# Minibinder design review: DUF2087 domain-containing protein

The target was a DUF2087 domain-containing protein from Actinomyces.

Target sequence: MDHDSPAHVDACRRFFRDGRLRDLPRRHGARGPVLDLVAASVLDEGEHVDERRLTERLAGVVDDPVLMRRLLVDSGRVHRTADGTDCWLGQVPPEASPTTGTAHP

Starting binder sequence: PLSEEEREALRIVDESVKKYLEEEKKNGGSEEEILSFLARLMNKFRNYPRKYRILVLKRMFKTIEENQ

In silico complex, binder last:
Amino acid sequence: MDHDSPAHVDACRRFFRDGRLRDLPRRHGARGPVLDLVAASVLDEGEHVDERRLTERLAGVVDDPVLMRRLLVDSGRVHRTADGTDCWLGQVPPEASPTTGTAHP
Amino acid sequence: PLSEEEREALRIVDESVKKYLEEEKKNGGSEEEILSFLARLMNKFRNYPRKYRILVLKRMFKTIEENQ
Repeated sequence: MDHDSPAHVDACRRFFRDGRLRDLPRRHGARGPVLDLVAASVLDEGEHVDERRLTERLAGVVDDPVLMRRLLVDSGRVHRTADGTDCWLGQVPPEASPTTGTAHP
Repeated sequence: PLSEEEREALRIVDESVKKYLEEEKKNGGSEEEILSFLARLMNKFRNYPRKYRILVLKRMFKTIEENQ
């Protein structure tokens, strides 16, 4: 039975449909790259939007924008006021700064 | 109508994703590896305006869906 051979093909189809992210990796350790990818696509550096606007943008690129928004906030990639009136990018994505010494050459 | 800059970004995405998928077929891959690849590819566009980055993201997803 060679139906297991295209496991990576199945993973691609599971995650992506109609130009949108339809699902998330179940393994929490695998989520970092997708969180970076989505955060970088929906907010400009220094841009502030309310939670409704952020969710609207997310809905254009993922199937479950409420979940994605929560994951972005929980991971620190997006900051949010407690009342959701203001959301903006975290200043330093964890993956983009491998060390804290980048301020000095 | 797409600008020339938007067309060029989409060509880069298509080429990069298709090359990645060709290599994945030969070498295998995991869910984590493809998502890491897409994050690295998006990073090349970090200085582009948000509307271009959203176009890039959607194109990445579409190209993967169509080319497997």

All structures and effects reported here were computed by structure prediction, not measured.

## Helix 3 and the target's Phe16 loop

Round 1 paired Lys58Met with Phe61Tyr. Binder Lys58 had touched target Val61 and hydrogen-bonded to the Gly60 backbone, while Phe61 lay against target Phe16, Gly19, Arg20, Leu21 and Leu37. The pair yielded a looser predicted binder. Met58 traded its contacts for target Gly19, and Tyr61 lost target Leu21 and Leu37, perhaps because a hydroxyl suited that nonpolar patch poorly.

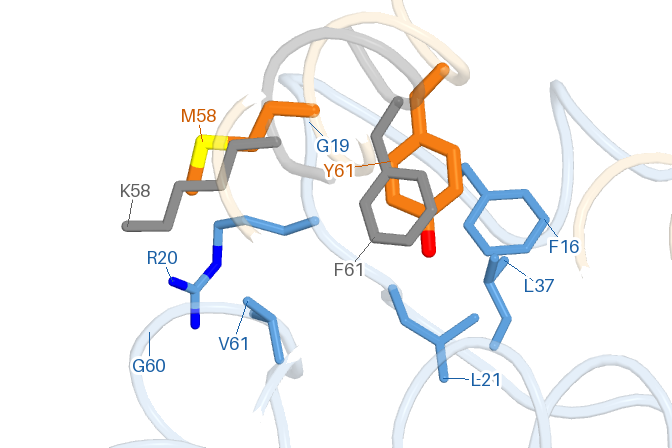
Phe61Tyr and Lys58Met near target Phe16, Leu21, Leu37 and Gly60, with old side chains gray, new ones orange and target residues blue. Each close-up shows one of several predicted models, with close polar atoms joined by dashes; a bond that most other predictions lack is treated as absent in the text.

Round 2 tried Lys58Arg alone, at the same site beside target Gly60 and Val61. Predicted affinity roughly equalled that of the parent sequence. Arginine left Val61 but kept the Gly60 hydrogen bond, suggesting that either long donor could serve.

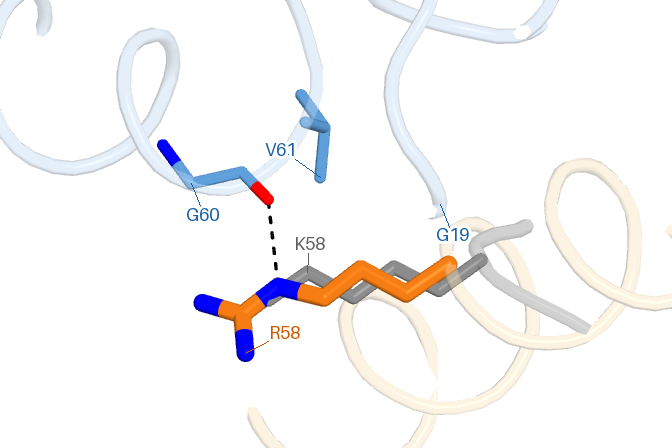
Lys58Arg with target Gly19, Gly60 and Val61.

## Helix 2, the tail and the target's first helix

Round 3 combined Leu35Phe and Ile64Val. Leu35, in helix 2, had contacted target Phe15, Phe16, Pro25 and Val34; Ile64, in helix 3, had met target Cys12 and Phe16. The variant was predicted to bind more avidly and became the parent sequence. Phe35 added target Leu21 and Pro33, while Val64 kept only Phe16. The larger ring plausibly filled the hydrophobic surface better, though neither substitution was tested alone.

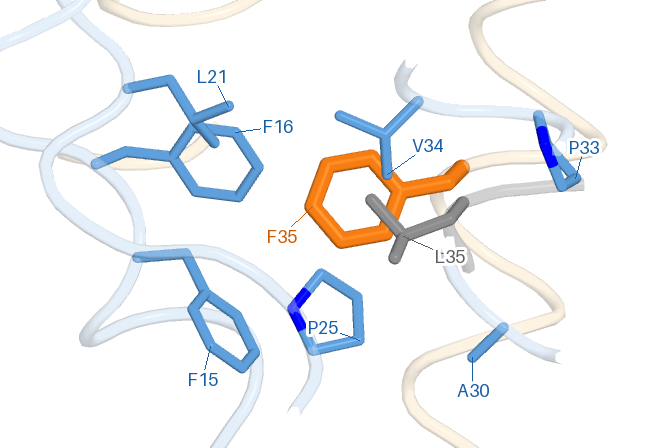
Leu35Phe among target Phe15, Phe16, Leu21, Pro25, Pro33 and Val34.

Round 4 introduced Asn67Phe at a tail position with no consistent target contact. It yielded a tighter predicted binder and was kept. Phe67 rested on target Val9, and its backbone hydrogen-bonded to target Arg13. This anchor apparently outweighed the loss of binder Glu32's salt bridge to target Arg27.

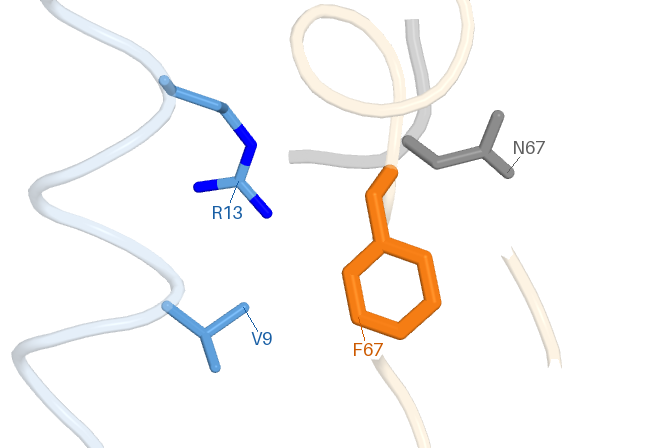
Asn67Phe with target Val9 and Arg13.

Round 5 made Lys25Arg and Ile34Leu. Lys25, in helix 1, had grazed target Val9, and Ile34 had touched target Val9 and Cys12. Predicted affinity exceeded that of the parent sequence, so both were carried forward. Leu34 kept Cys12, the Arg25 backbone bonded to target Ser5, and binder Glu24 gained a hydrogen bond to target His8. Better seating of helix 1 may have contributed.

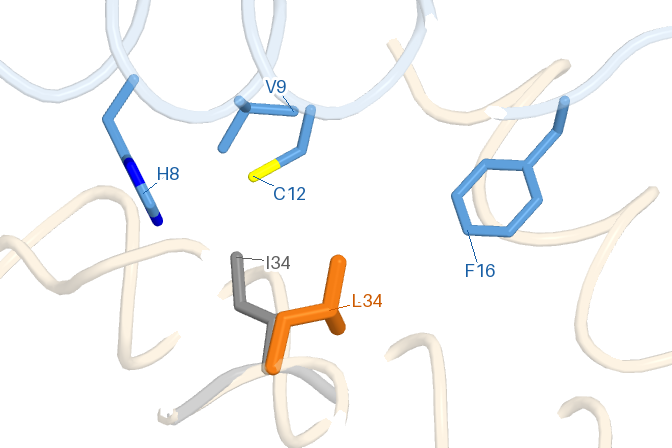
Ile34Leu with target His8, Val9, Cys12 and Phe16.

## Polar contacts and binder loops

Round 6 tested Arg25Gln with Glu65Leu. Arg25 had bonded to target Ser5; Glu65, in helix 3, had touched target Phe16 and Arg17 and hydrogen-bonded with Arg13 and Asp18. The variant was expected to bind far less avidly. Gln25 only brushed target Asp4, and Leu65 touched only target Arg13, so lost hydrogen bonds at either site could have been responsible.

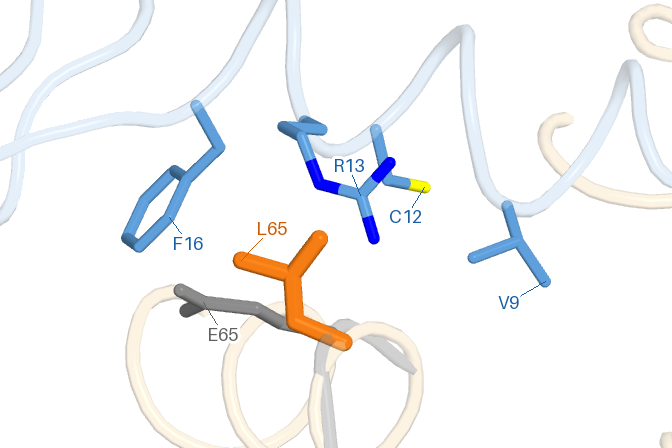
Glu65Leu near target Val9, Cys12, Arg13 and Phe16, with the old binder overlaid on the new pose.

Round 7 combined Glu24Met and Lys58Arg, replacing residues hydrogen-bonded to target His8 and Gly60, respectively. The modelled binder was about equivalent to the parent sequence, which was retained. Met24 lay against target His8 and Val9. Arg58 added a bond to the target Asp18 backbone but approached the positive Arg20, so gains and costs may have cancelled.

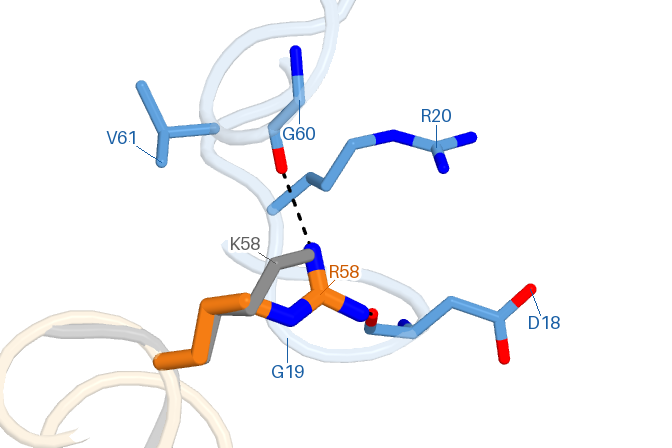
Lys58Arg with target Asp18, Arg20 and Gly60.

Round 8 paired Gly29Lys with Arg53Met. The backbone of loop residue Gly29 had bonded to target His8. Arg53, in helix 3, had formed a salt bridge with target Asp44 and hydrogen bonds to the Ala40 and Leu43 backbones. Predicted affinity fell far below that of the parent sequence. Both new residues made only glancing contact. Methionine could not supply arginine's charge or donors, and lysine may have disturbed the loop.

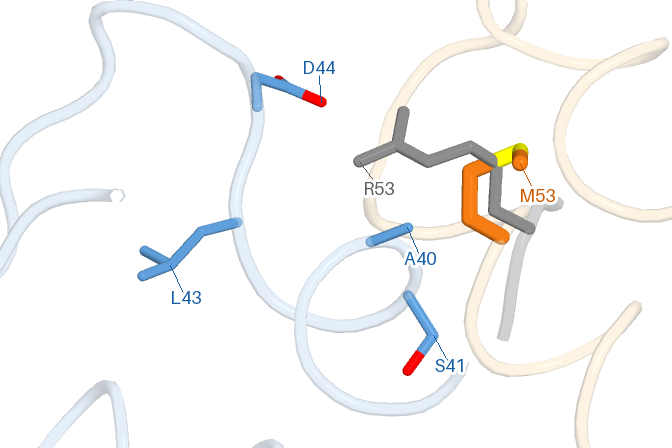
Arg53Met with target Ala40, Ser41, Leu43 and Asp44.

Round 9 made Glu31Thr and Phe67Gln. Glu31, in helix 2, had touched target Phe15 and formed a salt bridge with Arg14; Phe67 had engaged target Val9 and Arg13. Much less avid binding was predicted. Thr31 touched target Phe15 and Pro25 without the bridge, and Gln67 held no lasting contact. Given round 4, losing the tail anchor was a likely contributor.

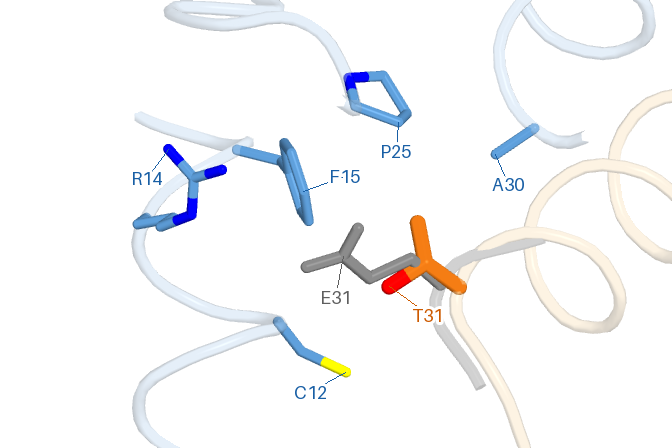
Glu31Thr with target Arg14, Phe15 and Pro25.

Round 10 tried Gly29Gln and Val64Leu, at positions contacting target His8 and Phe16, respectively. Together they yielded a far looser predicted binder. Leu64 still met Phe16, but Gln29 lost the His8 bond and only skimmed target Cys12. As in round 8, binder Glu24 also lost its His8 bond, hinting that the loop needed glycine's flexibility.

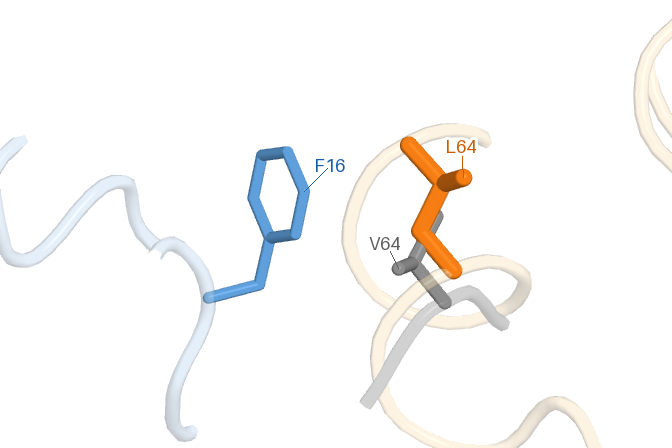
Val64Leu with target Phe16.

## The hydrophobic center and its rim

Round 11 applied Phe61Ser to the ring spanning target Phe16, Gly19, Arg20, Leu21 and Leu37. Computed affinity trailed that of the parent sequence by a wide margin. Serine reached only Phe16 and Gly19, and was probably too small and polar to cover the patch.

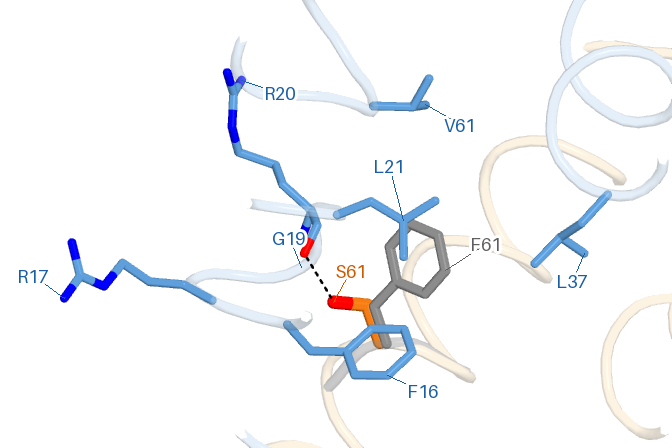
Phe61Ser with target Phe16, Gly19, Arg20, Leu21 and Leu37.

Round 12 combined Arg50Gln and Glu65Leu. Arg50, in helix 3, had touched target Val42 and Arg57 and formed a salt bridge with Glu47; Glu65 had bonded to target Arg13 and Asp18. The variant was predicted to bind less avidly. Gln50 gained target Leu43 and a backbone bond to Asp44 but lost the bridge, while Leu65 met target Arg13 and Phe16 without hydrogen bonds. These losses may have outweighed relief of the repulsion from target Arg57.

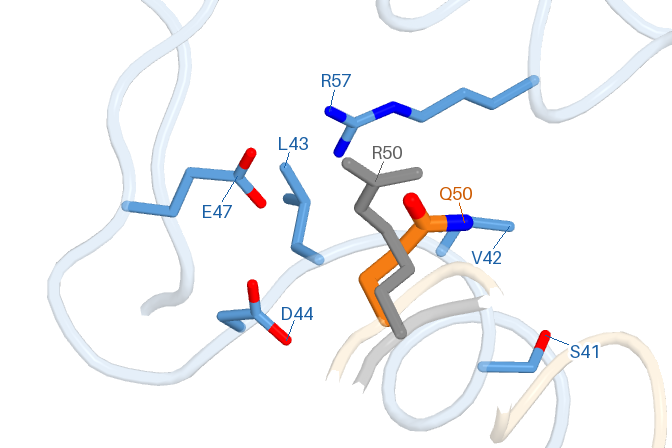
Arg50Gln with target Val42, Leu43, Asp44, Glu47 and Arg57.

Round 13 tested Leu21Arg and Glu65Arg. Binder Leu21, in helix 1, had grazed target Val9, and Glu65 had reached from target Arg13 to Asp18. The predicted binder was comparable to the parent sequence and was not adopted. Arg21 bonded to the target backbone at Val9, and Arg65 at Arg13 and Phe16. Repulsion between Arg21 and target Arg13 may have offset any benefit.

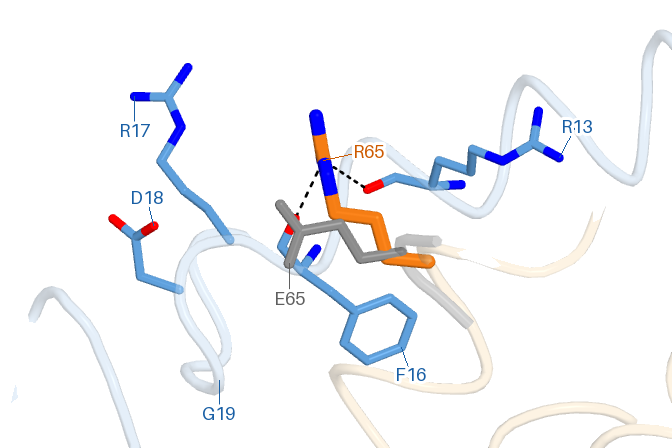
Glu65Arg with target Arg13, Phe16, Arg17 and Asp18.

Round 14 made Glu23Lys at a helix 1 position with no regular target partner. Predicted affinity about matched that of the parent sequence, which stayed. Lysine found no partner either, probably explaining why the charge reversal mattered little.

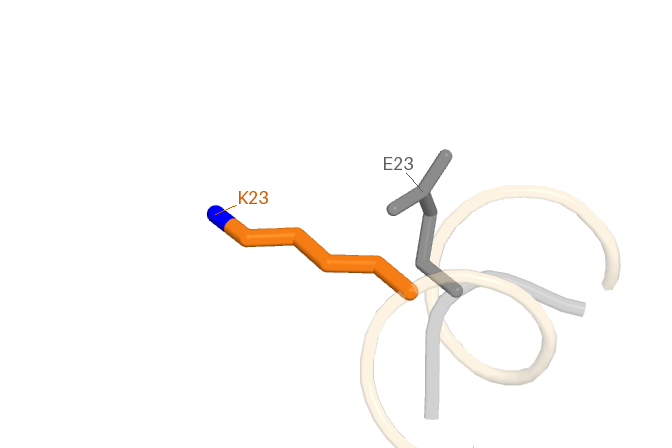
Glu23Lys, with no target residue near enough to draw.

Round 15 paired Leu57His with Met60Ala in helix 3. Leu57 had rested on target Leu37, Ser41 and Val61, and Met60 had brushed target Leu37. The variant was expected to bind far less avidly. His57 lost Val61, Ala60 made no stable contact, and binder Leu38 lost target Leu37. Added polarity and reduced bulk plausibly loosened the hydrophobic center.

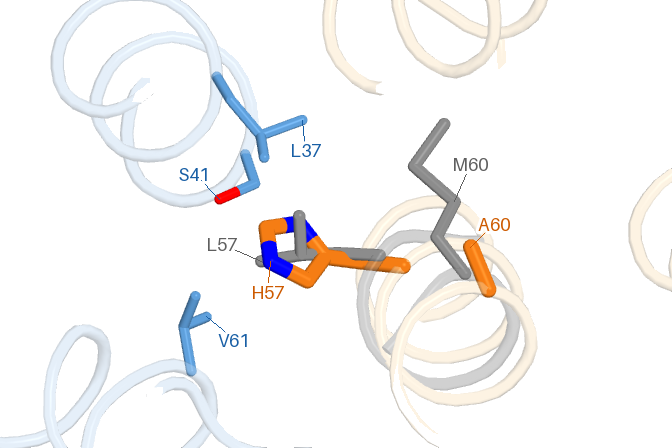
Leu57His and Met60Ala with target Leu37, Ser41 and Val61.

Round 16 tried Glu31Ala and Lys62His. Glu31 had engaged target Arg14 and Phe15, and Lys62, in helix 3, had touched target Gly19. The pair yielded a roughly equivalent predicted binder and was not kept. Ala31 retained Phe15, and His62 added target Asp18. The Arg14 salt bridge seemed dispensable, although binder Glu32 regained its bridge to target Arg27 and may have compensated.

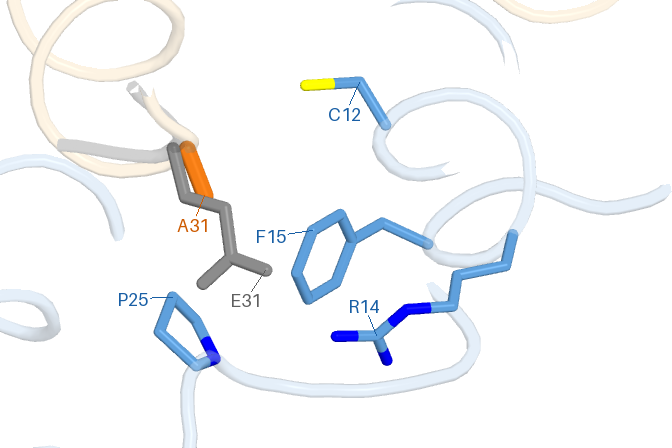
Glu31Ala with target Cys12, Arg14, Phe15 and Pro25.

Round 17 combined Glu31Asn, at the same site by target Arg14 and Phe15, with Phe61Leu, over target Phe16, Leu21 and Leu37. Predicted affinity trailed that of the parent sequence. Asn31 kept only Phe15, and Leu61 lost Leu21 and Leu37. Since alanine had been tolerated at position 31, the missing ring was the likelier cause.

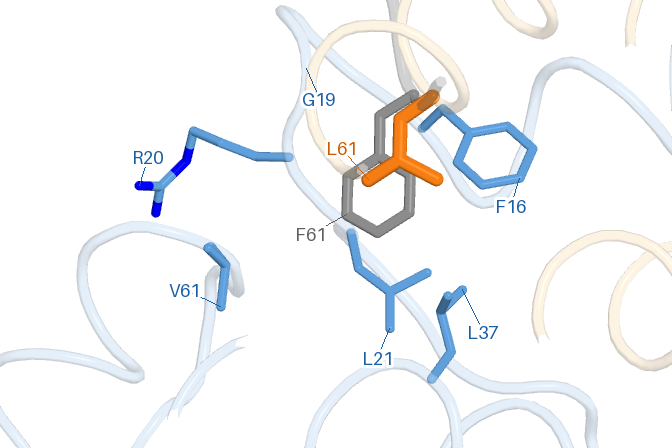
Phe61Leu with target Phe16, Gly19, Arg20, Leu21 and Leu37.

## The whole interface

The best design came from round 5 and carried Lys25Arg, Ile34Leu, Leu35Phe, Ile64Val and Asn67Phe. It was predicted to bind far better than the starting binder, with a confidently modelled interface.

Final binder sequence: PLSEEEREALRIVDESVKKYLEEERKNGGSEEELFSFLARLMNKFRNYPRKYRILVLKRMFKTVEEFQ

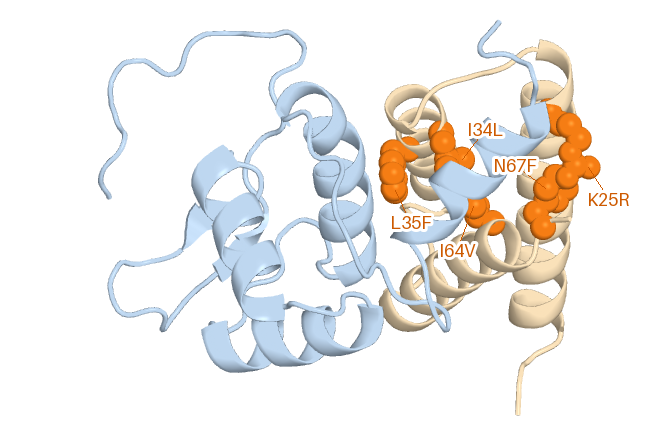
The final complex, with the target pale blue, the binder pale orange and side chains that differ from the start as orange spheres.

The predictions favored phenylalanine at binder positions 35 and 61, covering the target surface around Phe16 and Leu21, and at 67, against target Val9. Single substitutions supported this at 61 and 67. Paired substitutions gave less direct support for binder Leu57 and Met60 near target Leu37, Gly29 in the loop, Arg50 and Arg53 facing target Glu47 and Asp44, and a long hydrogen-bonding side chain at 65.

Binder position 58 accepted lysine or arginine, and 23 tolerated charge reversal, while 21, 24, 31 and 62 showed some latitude in pairs. The predictions argued against replacing Phe61 or Gly29, making position 57 polar, or putting nonpolar side chains at 53 or 65.